Fitting a helical minibinder to an ArpU family regulator

The chemical problem at this site was to cover greasy side chains while accommodating the charged groups among them. The target was the ArpU family phage packaging/lysis transcriptional regulator from Secundilactobacillus kimchicus, possibly just one domain of it, and the binder was a 63-residue, three-helix miniprotein. Nothing here was measured: all structures and effects on binding were computed.

Target: MPDLLDELLPDYDEKRTIENARHFLLRDFPRLQRMAHLSVADLHSPSMDGLPKAPIKANSADEPIIKRLDAKALVQAAYDAINACSATSRYILIKAYVRGHGDTTIYLDLHMGRSQYFVHKQTALLEFAFAFQSDYDLVVRKT

Starting binder: SKEEIRRYKQEVINLFKEIKGGSELSERIFRFRLNRLLKSLNEEEAIEILKKIIEALKEELKQ

Computed backbone of the complex, before any changes:
């Protein structure tokens, strides 16, 4: 039960977590999508480079927190995390980071004022970070 | 019942706000994470977990 409260009441840095999520969606996600396309092309070949590519197996206790995933799996995990967000958050994330719409277009479409919208956008980025956490940890803990 | 779950969830939210102070952003994220925790649980499991959370949060407030 104490572990449950630790999971529900983490002491995390909201501002830095939001920035990590925004950077991932703007910079890393498009890069991973490009790599995932190349990965799919490689899967059309029965043998990539003639040898199976064995990933480093089994995490040791001293492995980095960031899990190793191929680009296709991580792209799918990111879409799954977006879909796990609340409806308003999911809408904002898709429009802003998948469709590339500007903020003004999005908040006018939502019939929101600008300040109300940015509260919802910050909410969406945090929801994404927590939903994506088991696949790629964007949450910054306070020390 | 679903009404029981709704009432316990609201009590959990209210206790969270007393503990952490009431920023709208932190409350929205806590509610999101609480809902994800409950999503895979049946009604009996959800009520049991919510009661345990309420008790733990009340103990936290006593400190």
């Amino acid at each position: 039960m104490p572990d449950l409260l630790d999971e529900l009441l983490p002491d995390y840095d909201e501002k830095r977590t939001i920035e990590n999520a925004r950077h991932f969606l703007l910079r890393d996600f498009p890069r991973l999508q490009r790599m995932a396309h190349l990965s799919v092309a490689d899967l059309h070949s029965p043998s990539m480079d003639g040898l199976p590519k064995a990933p480093i197996k089994a995490n040791s206790a001293d492995e980095p927190i960031i899990k190793r995933l191929d680009a296709k799996a991580l792209v799918q995990a990111a879409y799954d995390a977006i879909n796990a967000c609340s409806a308003t958050s999911r809408y904002i994330l898709i429009k802003a980071y998948v469709r590339g719409h500007g903020d003004t277009t999005i908040y006018l479409d939502l019939h929101m004022g600008r300040s109300q919208y940015f509260v919802h956008k910050q909410t969406a980025l945090l929801e994404f970070a927590f939903a994506f956490q088991s696949d790629y940890d964007l949450v910054v803990r306070k020390t | 019942s679903k009404e029981e779950i709704r009432r316990y969830k609201q009590e959990v939210i209210n206790l969270f706000k007393e503990i952490k102070g009431g920023s709208e952003l932190s409350e929205r994220i806590f509610r999101f994470r609480l809902n994800r925790l409950l999503k895979s649980l049946n009604e009996e499991e959800a009520i049991e977990i919510l009661k345990k959370i309420i008790e733990a949060l009340k103990e936290e407030l006593k400190q």

The target offered a leucine-rich N-terminal stretch (Leu4, Leu5, Leu8, Leu9) and a helix running from Val119 to Ala131, where Leu126 and Phe130 lay beside Glu127. At each step a script made two swaps in the best design so far, which served as the comparison. Swapped residues always belong to the binder.

Step 1. R33Y and K52L. Arg33, on binder helix 2, had hydrogen-bonded to the backbone of target Glu7 and lain against Pro10 and Phe130; Lys52, on helix 3, had touched target Met1. The pair was predicted to diminish binding sharply. No reliable complex emerged, so any role for the two lost positive charges remained a guess.

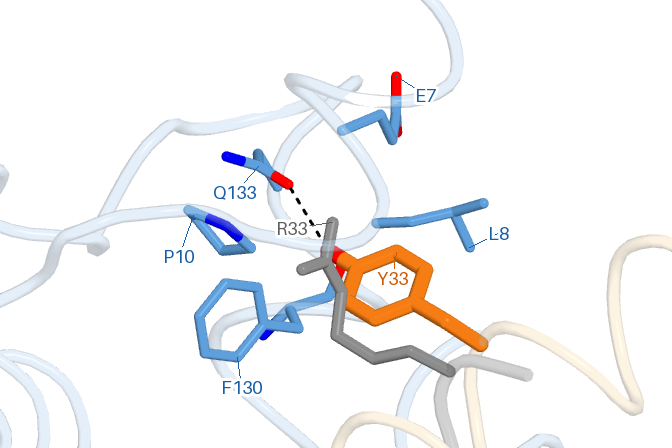
R33Y near target Glu7, Pro10 and Phe130, with the old side chain gray, the new one orange and target residues blue. Only one of the repeated predictions is pictured each time, with dashes for its possible hydrogen bonds; the discussion ignores those that don't recur across predictions.

Step 2. F30Y and R33N. Phe30, on helix 2, had covered target Leu8 and Leu9, next to Arg33's bond with Glu7. Predicted binding diminished. Tyr30 kept only Leu9, and Asn33 touched Leu8 without the hydrogen bond, perhaps being too short to make it.

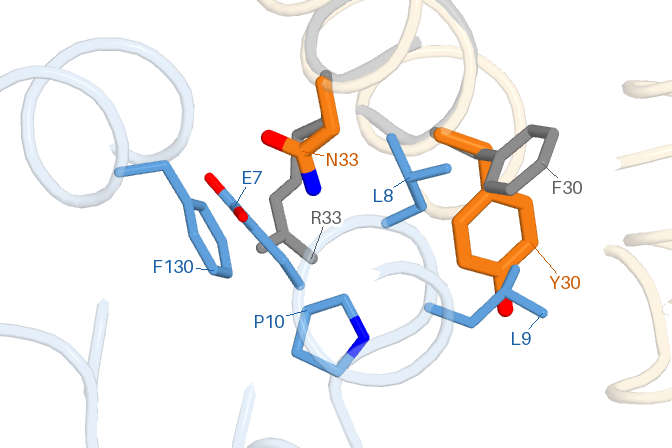
R33N and F30Y with target Glu7, Leu8, Leu9 and Phe130.

Step 3. L25Q and L57F. Leu25, on helix 2, had met target Glu14, Gln122, Thr123 and Leu126; Leu57, on helix 3, had met Leu5 and Leu9. Binding was predicted to stay about level, and neither swap was kept. Gln25 retained only Leu126 while Phe57 added Leu8, so losses and gains may have cancelled.

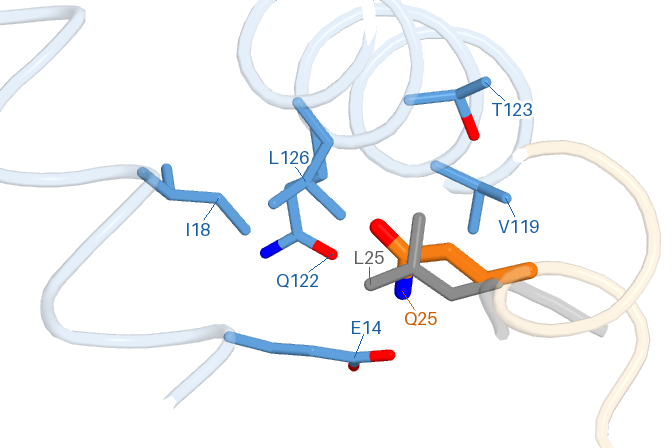
L25Q with target Glu14, Gln122, Thr123 and Leu126.

Step 4. L25M and F32L. Leu25 had rested on the patch around target Leu126, and Phe32, also on helix 2, on Ala84, Cys85 and Glu127. These swaps were predicted to diminish binding greatly. The binder could not be placed with confidence, although both new side chains were still hydrophobic.

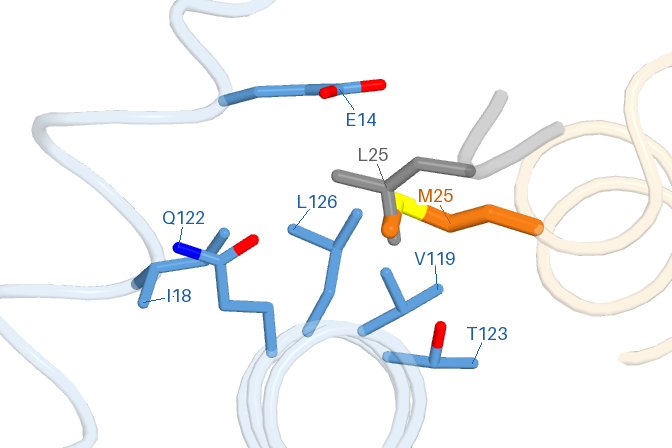
L25M beside target Gln122, Thr123 and Leu126.

Step 5. F30A and I49S. Phe30 had covered target Leu8 and Leu9, whereas Ile49, on helix 3, had only grazed Leu4. The changes were predicted to diminish binding. Ala30 just brushed Leu8 and Ser49 stayed marginal, suggesting too little nonpolar surface remained against the leucines.

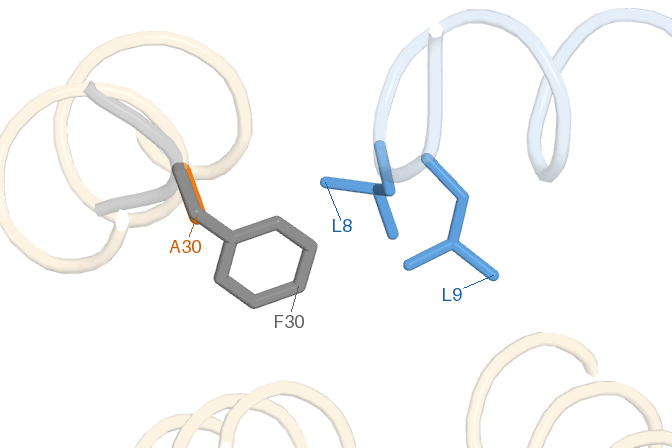
F30A facing target Leu8 and Leu9.

Step 6. F30L and R33E. The old ring had lain on target Leu8 and Leu9, and the arginine had bonded to the Glu7 backbone. Predicted binding diminished steeply. In a shifted pose, Glu33 gained a hydrogen bond to target Gln133 and a salt bridge with Arg141, while Leu30 hardly reached Leu8. The new polar pairs apparently could not repay what was lost.

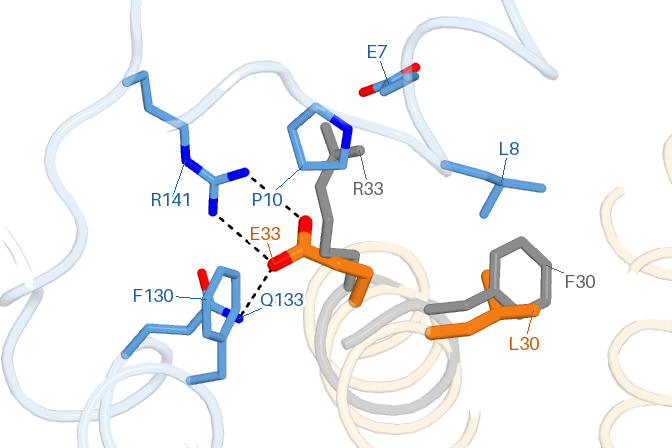
R33E and F30L with target Leu8, Gln133 and Arg141, the old binder overlaid on the new pose.

Step 7. L25V and I53A. Leu25 had contacted target Glu14, Gln122, Thr123 and Leu126; Ile53, on helix 3, had contacted Leu4 and Leu8. This pair was predicted to boost binding and became the best design so far. Val25 met Val119, and Ala53 only skimmed the leucines. Binder Ile19 reached Leu9, Glu24 reached Val119, and Arg33 added a hydrogen bond to the Leu8 backbone. Smaller side chains may have let the helices settle better, though neither swap could be credited alone.

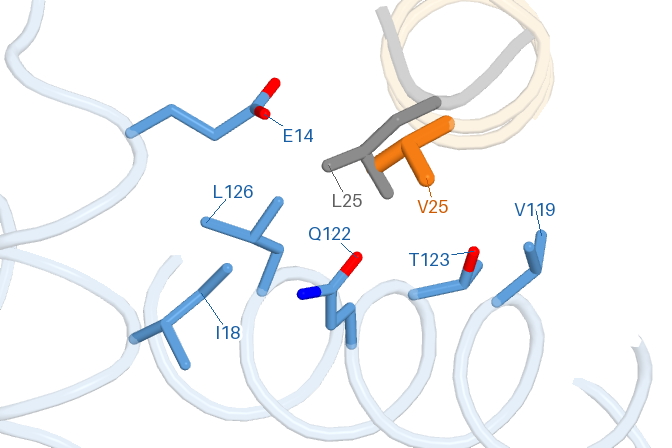
L25V among target Val119, Gln122, Thr123 and Leu126.

Step 8. R33E and I49K. Arg33 had by now bonded to the backbones of target Glu7 and Leu8, while Ile49 had scarcely met Leu4. The result was predicted to diminish binding heavily. Lys49 reached Leu4, but Glu33 kept only Phe130. A carboxylate cannot donate hydrogen bonds to backbone carbonyls, which probably contributed.

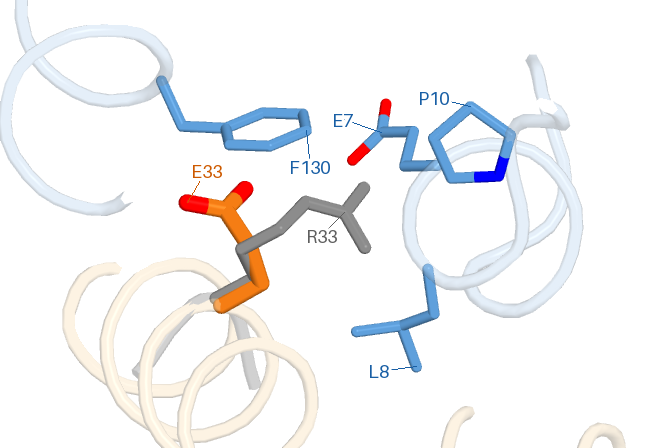
R33E with target Glu7, Leu8, Pro10 and Phe130.

Step 9. I29L and A56L. Ile29, on helix 2, had sat against target Thr123, Leu126, Glu127 and Phe130; Ala56, on helix 3, had grazed Leu5. Together they were predicted to boost binding, and both were carried forward. Leu29 traded Thr123 for Tyr12, Leu56 covered Leu4 and Leu5, and binder Ala53 and Glu60 engaged Leu8 and Leu9 respectively. Fuller burial of nonpolar surface was a plausible reason.

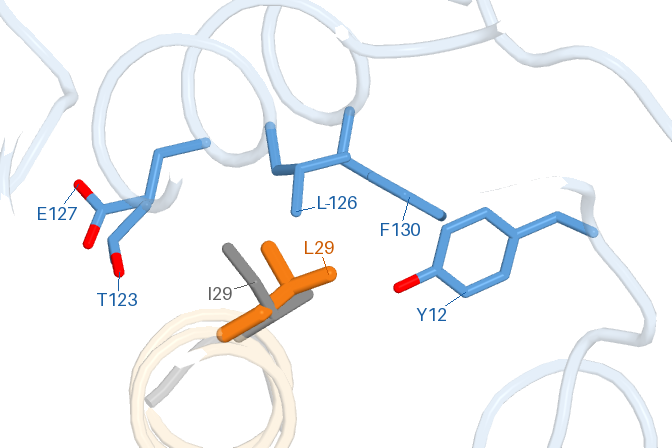
I29L with target Tyr12, Leu126, Glu127 and Phe130.

Step 10. I5V and K52E. Binder Ile5, on helix 1, had made no lasting target contact, and Lys52 had leaned on target Leu4. A large drop in binding was predicted. The binder took a different pose, with neither new residue holding the target. Added negative charge may have suited the acidic N-terminal stretch poorly, but the contacts did not establish that.

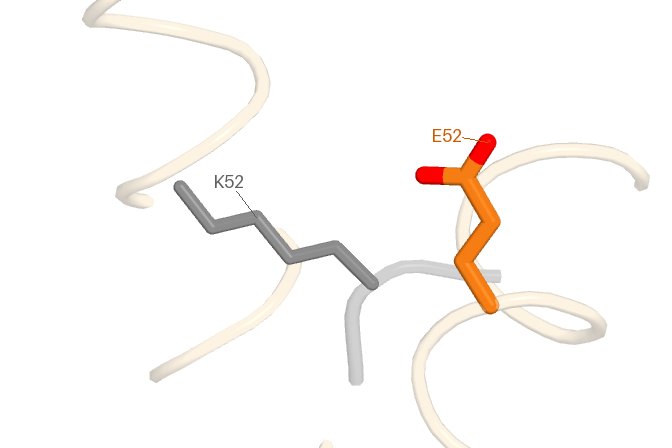
K52E with the old binder overlaid on the new pose and no target residue near enough to draw.

Step 11. V25F and L37F. Val25 had touched target Val119 and Gln122; Leu37, on helix 2, had brushed Leu4 and Glu7. The two rings were predicted to diminish binding severely. Phe25 kept Val119 and Phe37 met Leu4, but binder Glu24, Arg28 and Glu60 lost contacts, as though the bulk propped the surfaces apart.

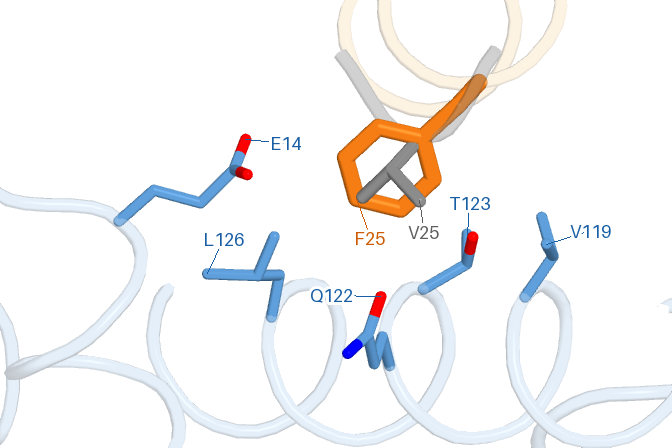
V25F near target Val119, Gln122 and Leu126.

Step 12. A53L and L57Y. Ala53 had touched target Leu8, and Leu57 both Leu8 and Leu9. The swaps were predicted to diminish binding. Leu53 added Leu5, but Tyr57 only grazed Leu9, which also lost binder Phe16, Ile19 and Lys20. Crowding may have eased helix 1 away.

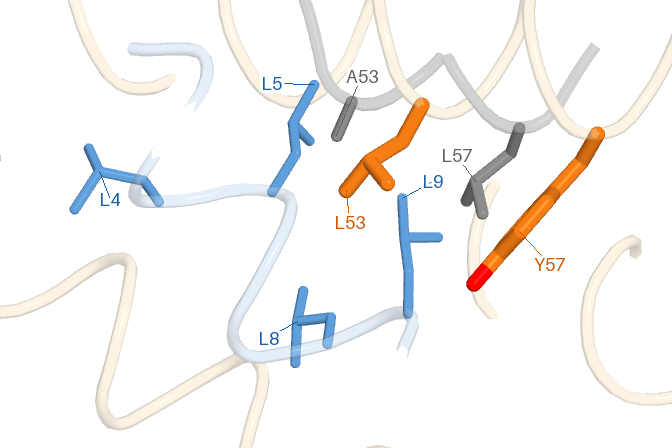
A53L and L57Y with target Leu4, Leu5, Leu8 and Leu9.

Step 13. R28I and R33H. Arg28, on helix 2, had lain against target Thr123, and Arg33 had held the Glu7 and Leu8 backbones. Predicted binding diminished drastically, leaving no trustworthy pose. Histidine lacks arginine's reach, a possible cause that could not be separated from R28I.

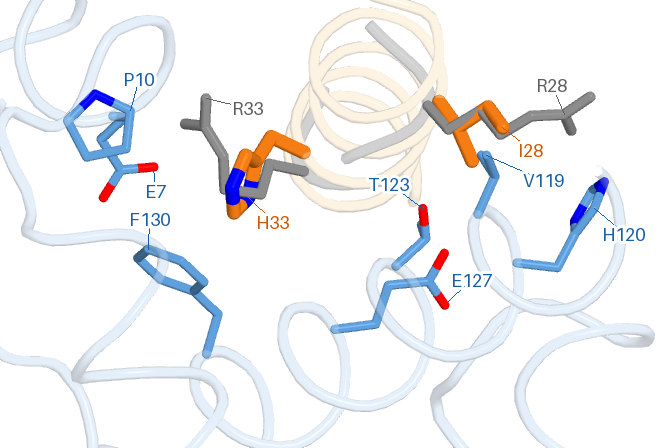
R33H and R28I with target Glu7, Pro10, Thr123 and Phe130.

Step 14. R28Y and R33S. The same arginines had contacted target Thr123 and the stretch around Glu7. This combination was predicted to diminish binding greatly, again without a dependable placement. Losing two positive charges near target Glu7 and Glu127 may have mattered.

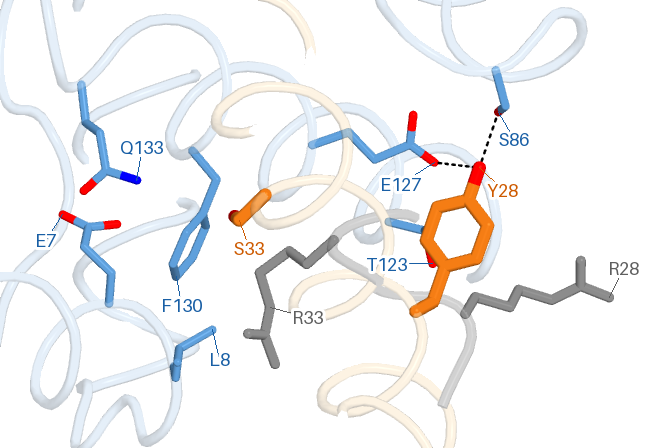
R28Y and R33S with target Glu7, Thr123, Glu127 and Phe130.

Step 15. F32M and L56D. Phe32 had rested on target Cys85 and Glu127, and Leu56 on Leu4 and Leu5. Binding was predicted to diminish by a wide margin, and the pose was uncertain. Burying aspartate against leucines would be costly, and methionine may have been a poor substitute for a flat ring.

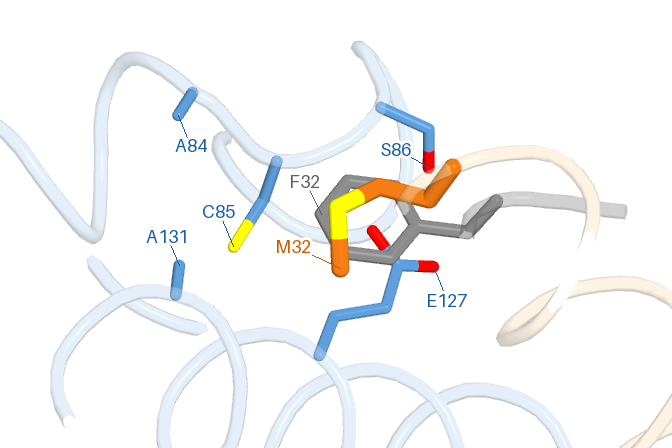
F32M near target Ala84, Cys85 and Glu127.

Step 16. L29F and F30I. Leu29 had met target Tyr12, Leu126, Glu127 and Phe130, while binder Phe30 had met Leu8. The prediction was for much diminished binding. Phe29 kept the same partners, but Ile30 hardly reached Leu8, and Arg33 lost Pro10 and its Leu8 hydrogen bond. The reshaped pair seemed to disturb the neighbouring arginine.

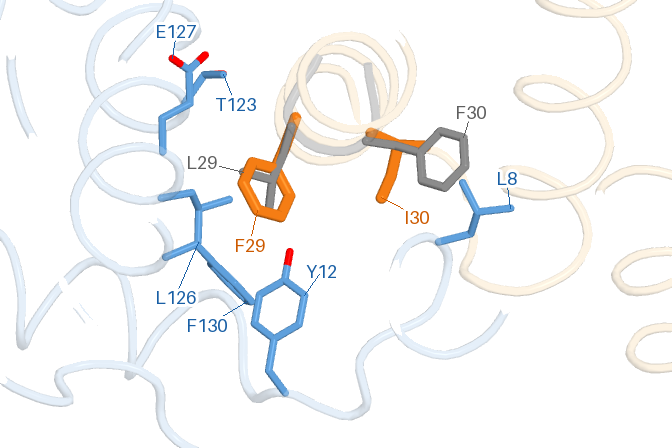
L29F and F30I with target Leu8, Tyr12, Leu126 and Phe130.

Step 17. F32L and K52P. Phe32 had touched target Cys85 and Glu127, and Lys52 had touched Leu4. These were predicted to diminish binding strongly. Leu32 met Ser86 and Glu127, Pro52 met Met1, and binder Ala53, Leu56 and Leu57 all shed leucine contacts. Proline may have distorted helix 3, though F32L had also featured in the large loss at step 4.

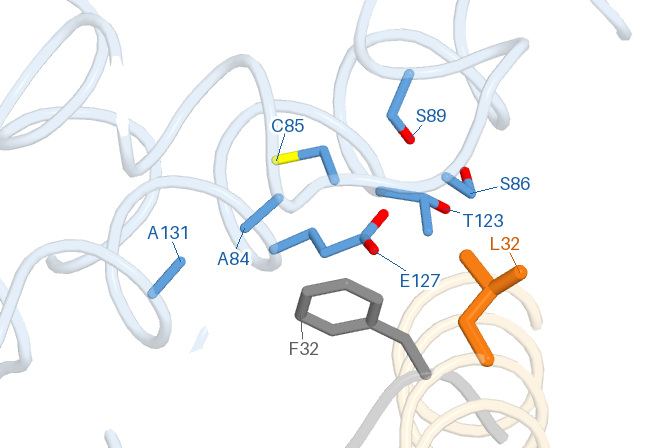
F32L with target Cys85, Ser86 and Glu127.

Step 18. F30N and R36Q. Phe30 had covered target Leu8, and Arg36, on helix 2, had lain against Ala131. The pair was predicted to diminish binding. Asn30 made no lasting contact, Gln36 only skimmed Ala84, and Arg33 lost its Leu8 bond. A small amide was probably poor cover for a leucine.

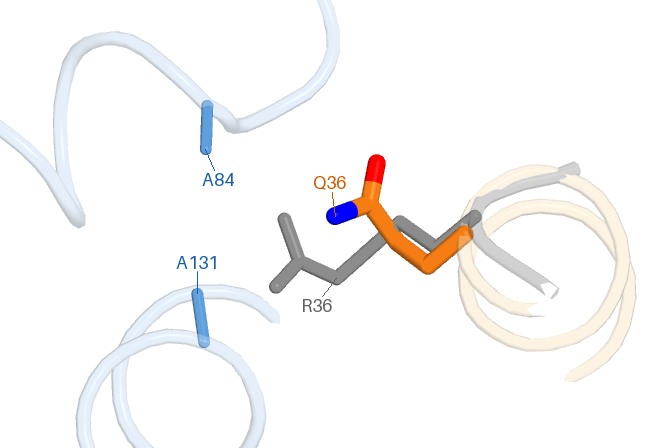
R36Q beside target Ala84 and Ala131.

Step 19. F30L and R33W. Both old residues had engaged target Leu8, Phe30 by packing and Arg33 through the backbone. Predicted binding diminished sharply, with no credible pose. Tryptophan's bulk presumably could not replace arginine's slender, hydrogen-bonding reach.

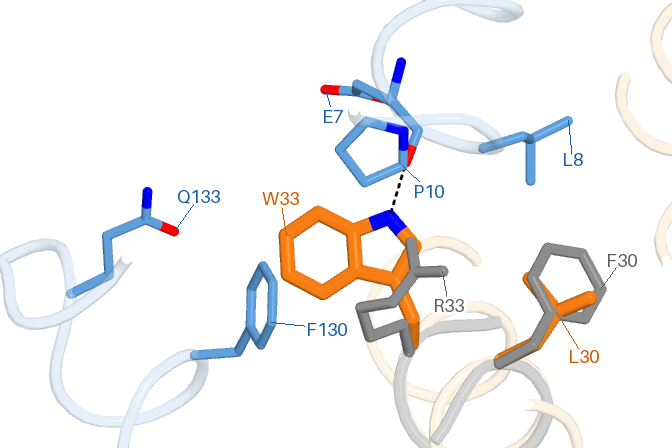
R33W and F30L with target Glu7, Leu8, Pro10 and Phe130.

The best design overall came from step 9. It carried L25V, I29L, I53A and A56L, had a confidently modelled interface, and was predicted to bind better than the start.

Final binder: SKEEIRRYKQEVINLFKEIKGGSEVSERLFRFRLNRLLKSLNEEEAIEILKKAIELLKEELKQ

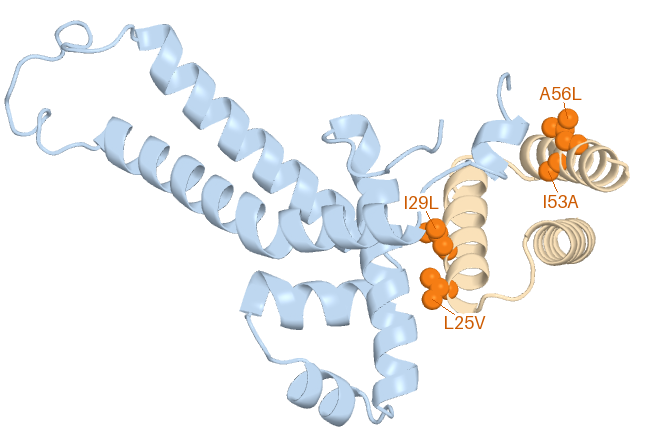
The final complex, with the target pale blue, the binder pale orange and side chains changed from the start as orange spheres.

Because swaps came in pairs, the preferences at single positions were inferences. On binder helix 2, the predictions favored arginine at 33, bonding to the target's Glu7 and Leu8 backbones while lying across Pro10 and Phe130. They also favored phenylalanine at 30 against Leu8 and at 32 against Cys85 and Glu127. Every design that replaced one of these three fared worse. Leucine suited position 29, between target Tyr12, Leu126 and Phe130, and compact valine suited 25, beside Val119. Arg28 and Arg36 stayed, on thinner evidence.

Against the target's N-terminal leucines, the predictions favored a small Ala53 with Leu56 and Leu57, an unchanged Lys52, and room for Phe16, Ile19 and Lys20 on helix 1 to reach Leu9. They argued against acidic residues at 33, 52 or 56, proline in helix 3, and added bulk at 25 and 37 or at 53 and 57 together. The favored surface was closely fitted and nonpolar, with Arg33's backbone hydrogen bonds intact.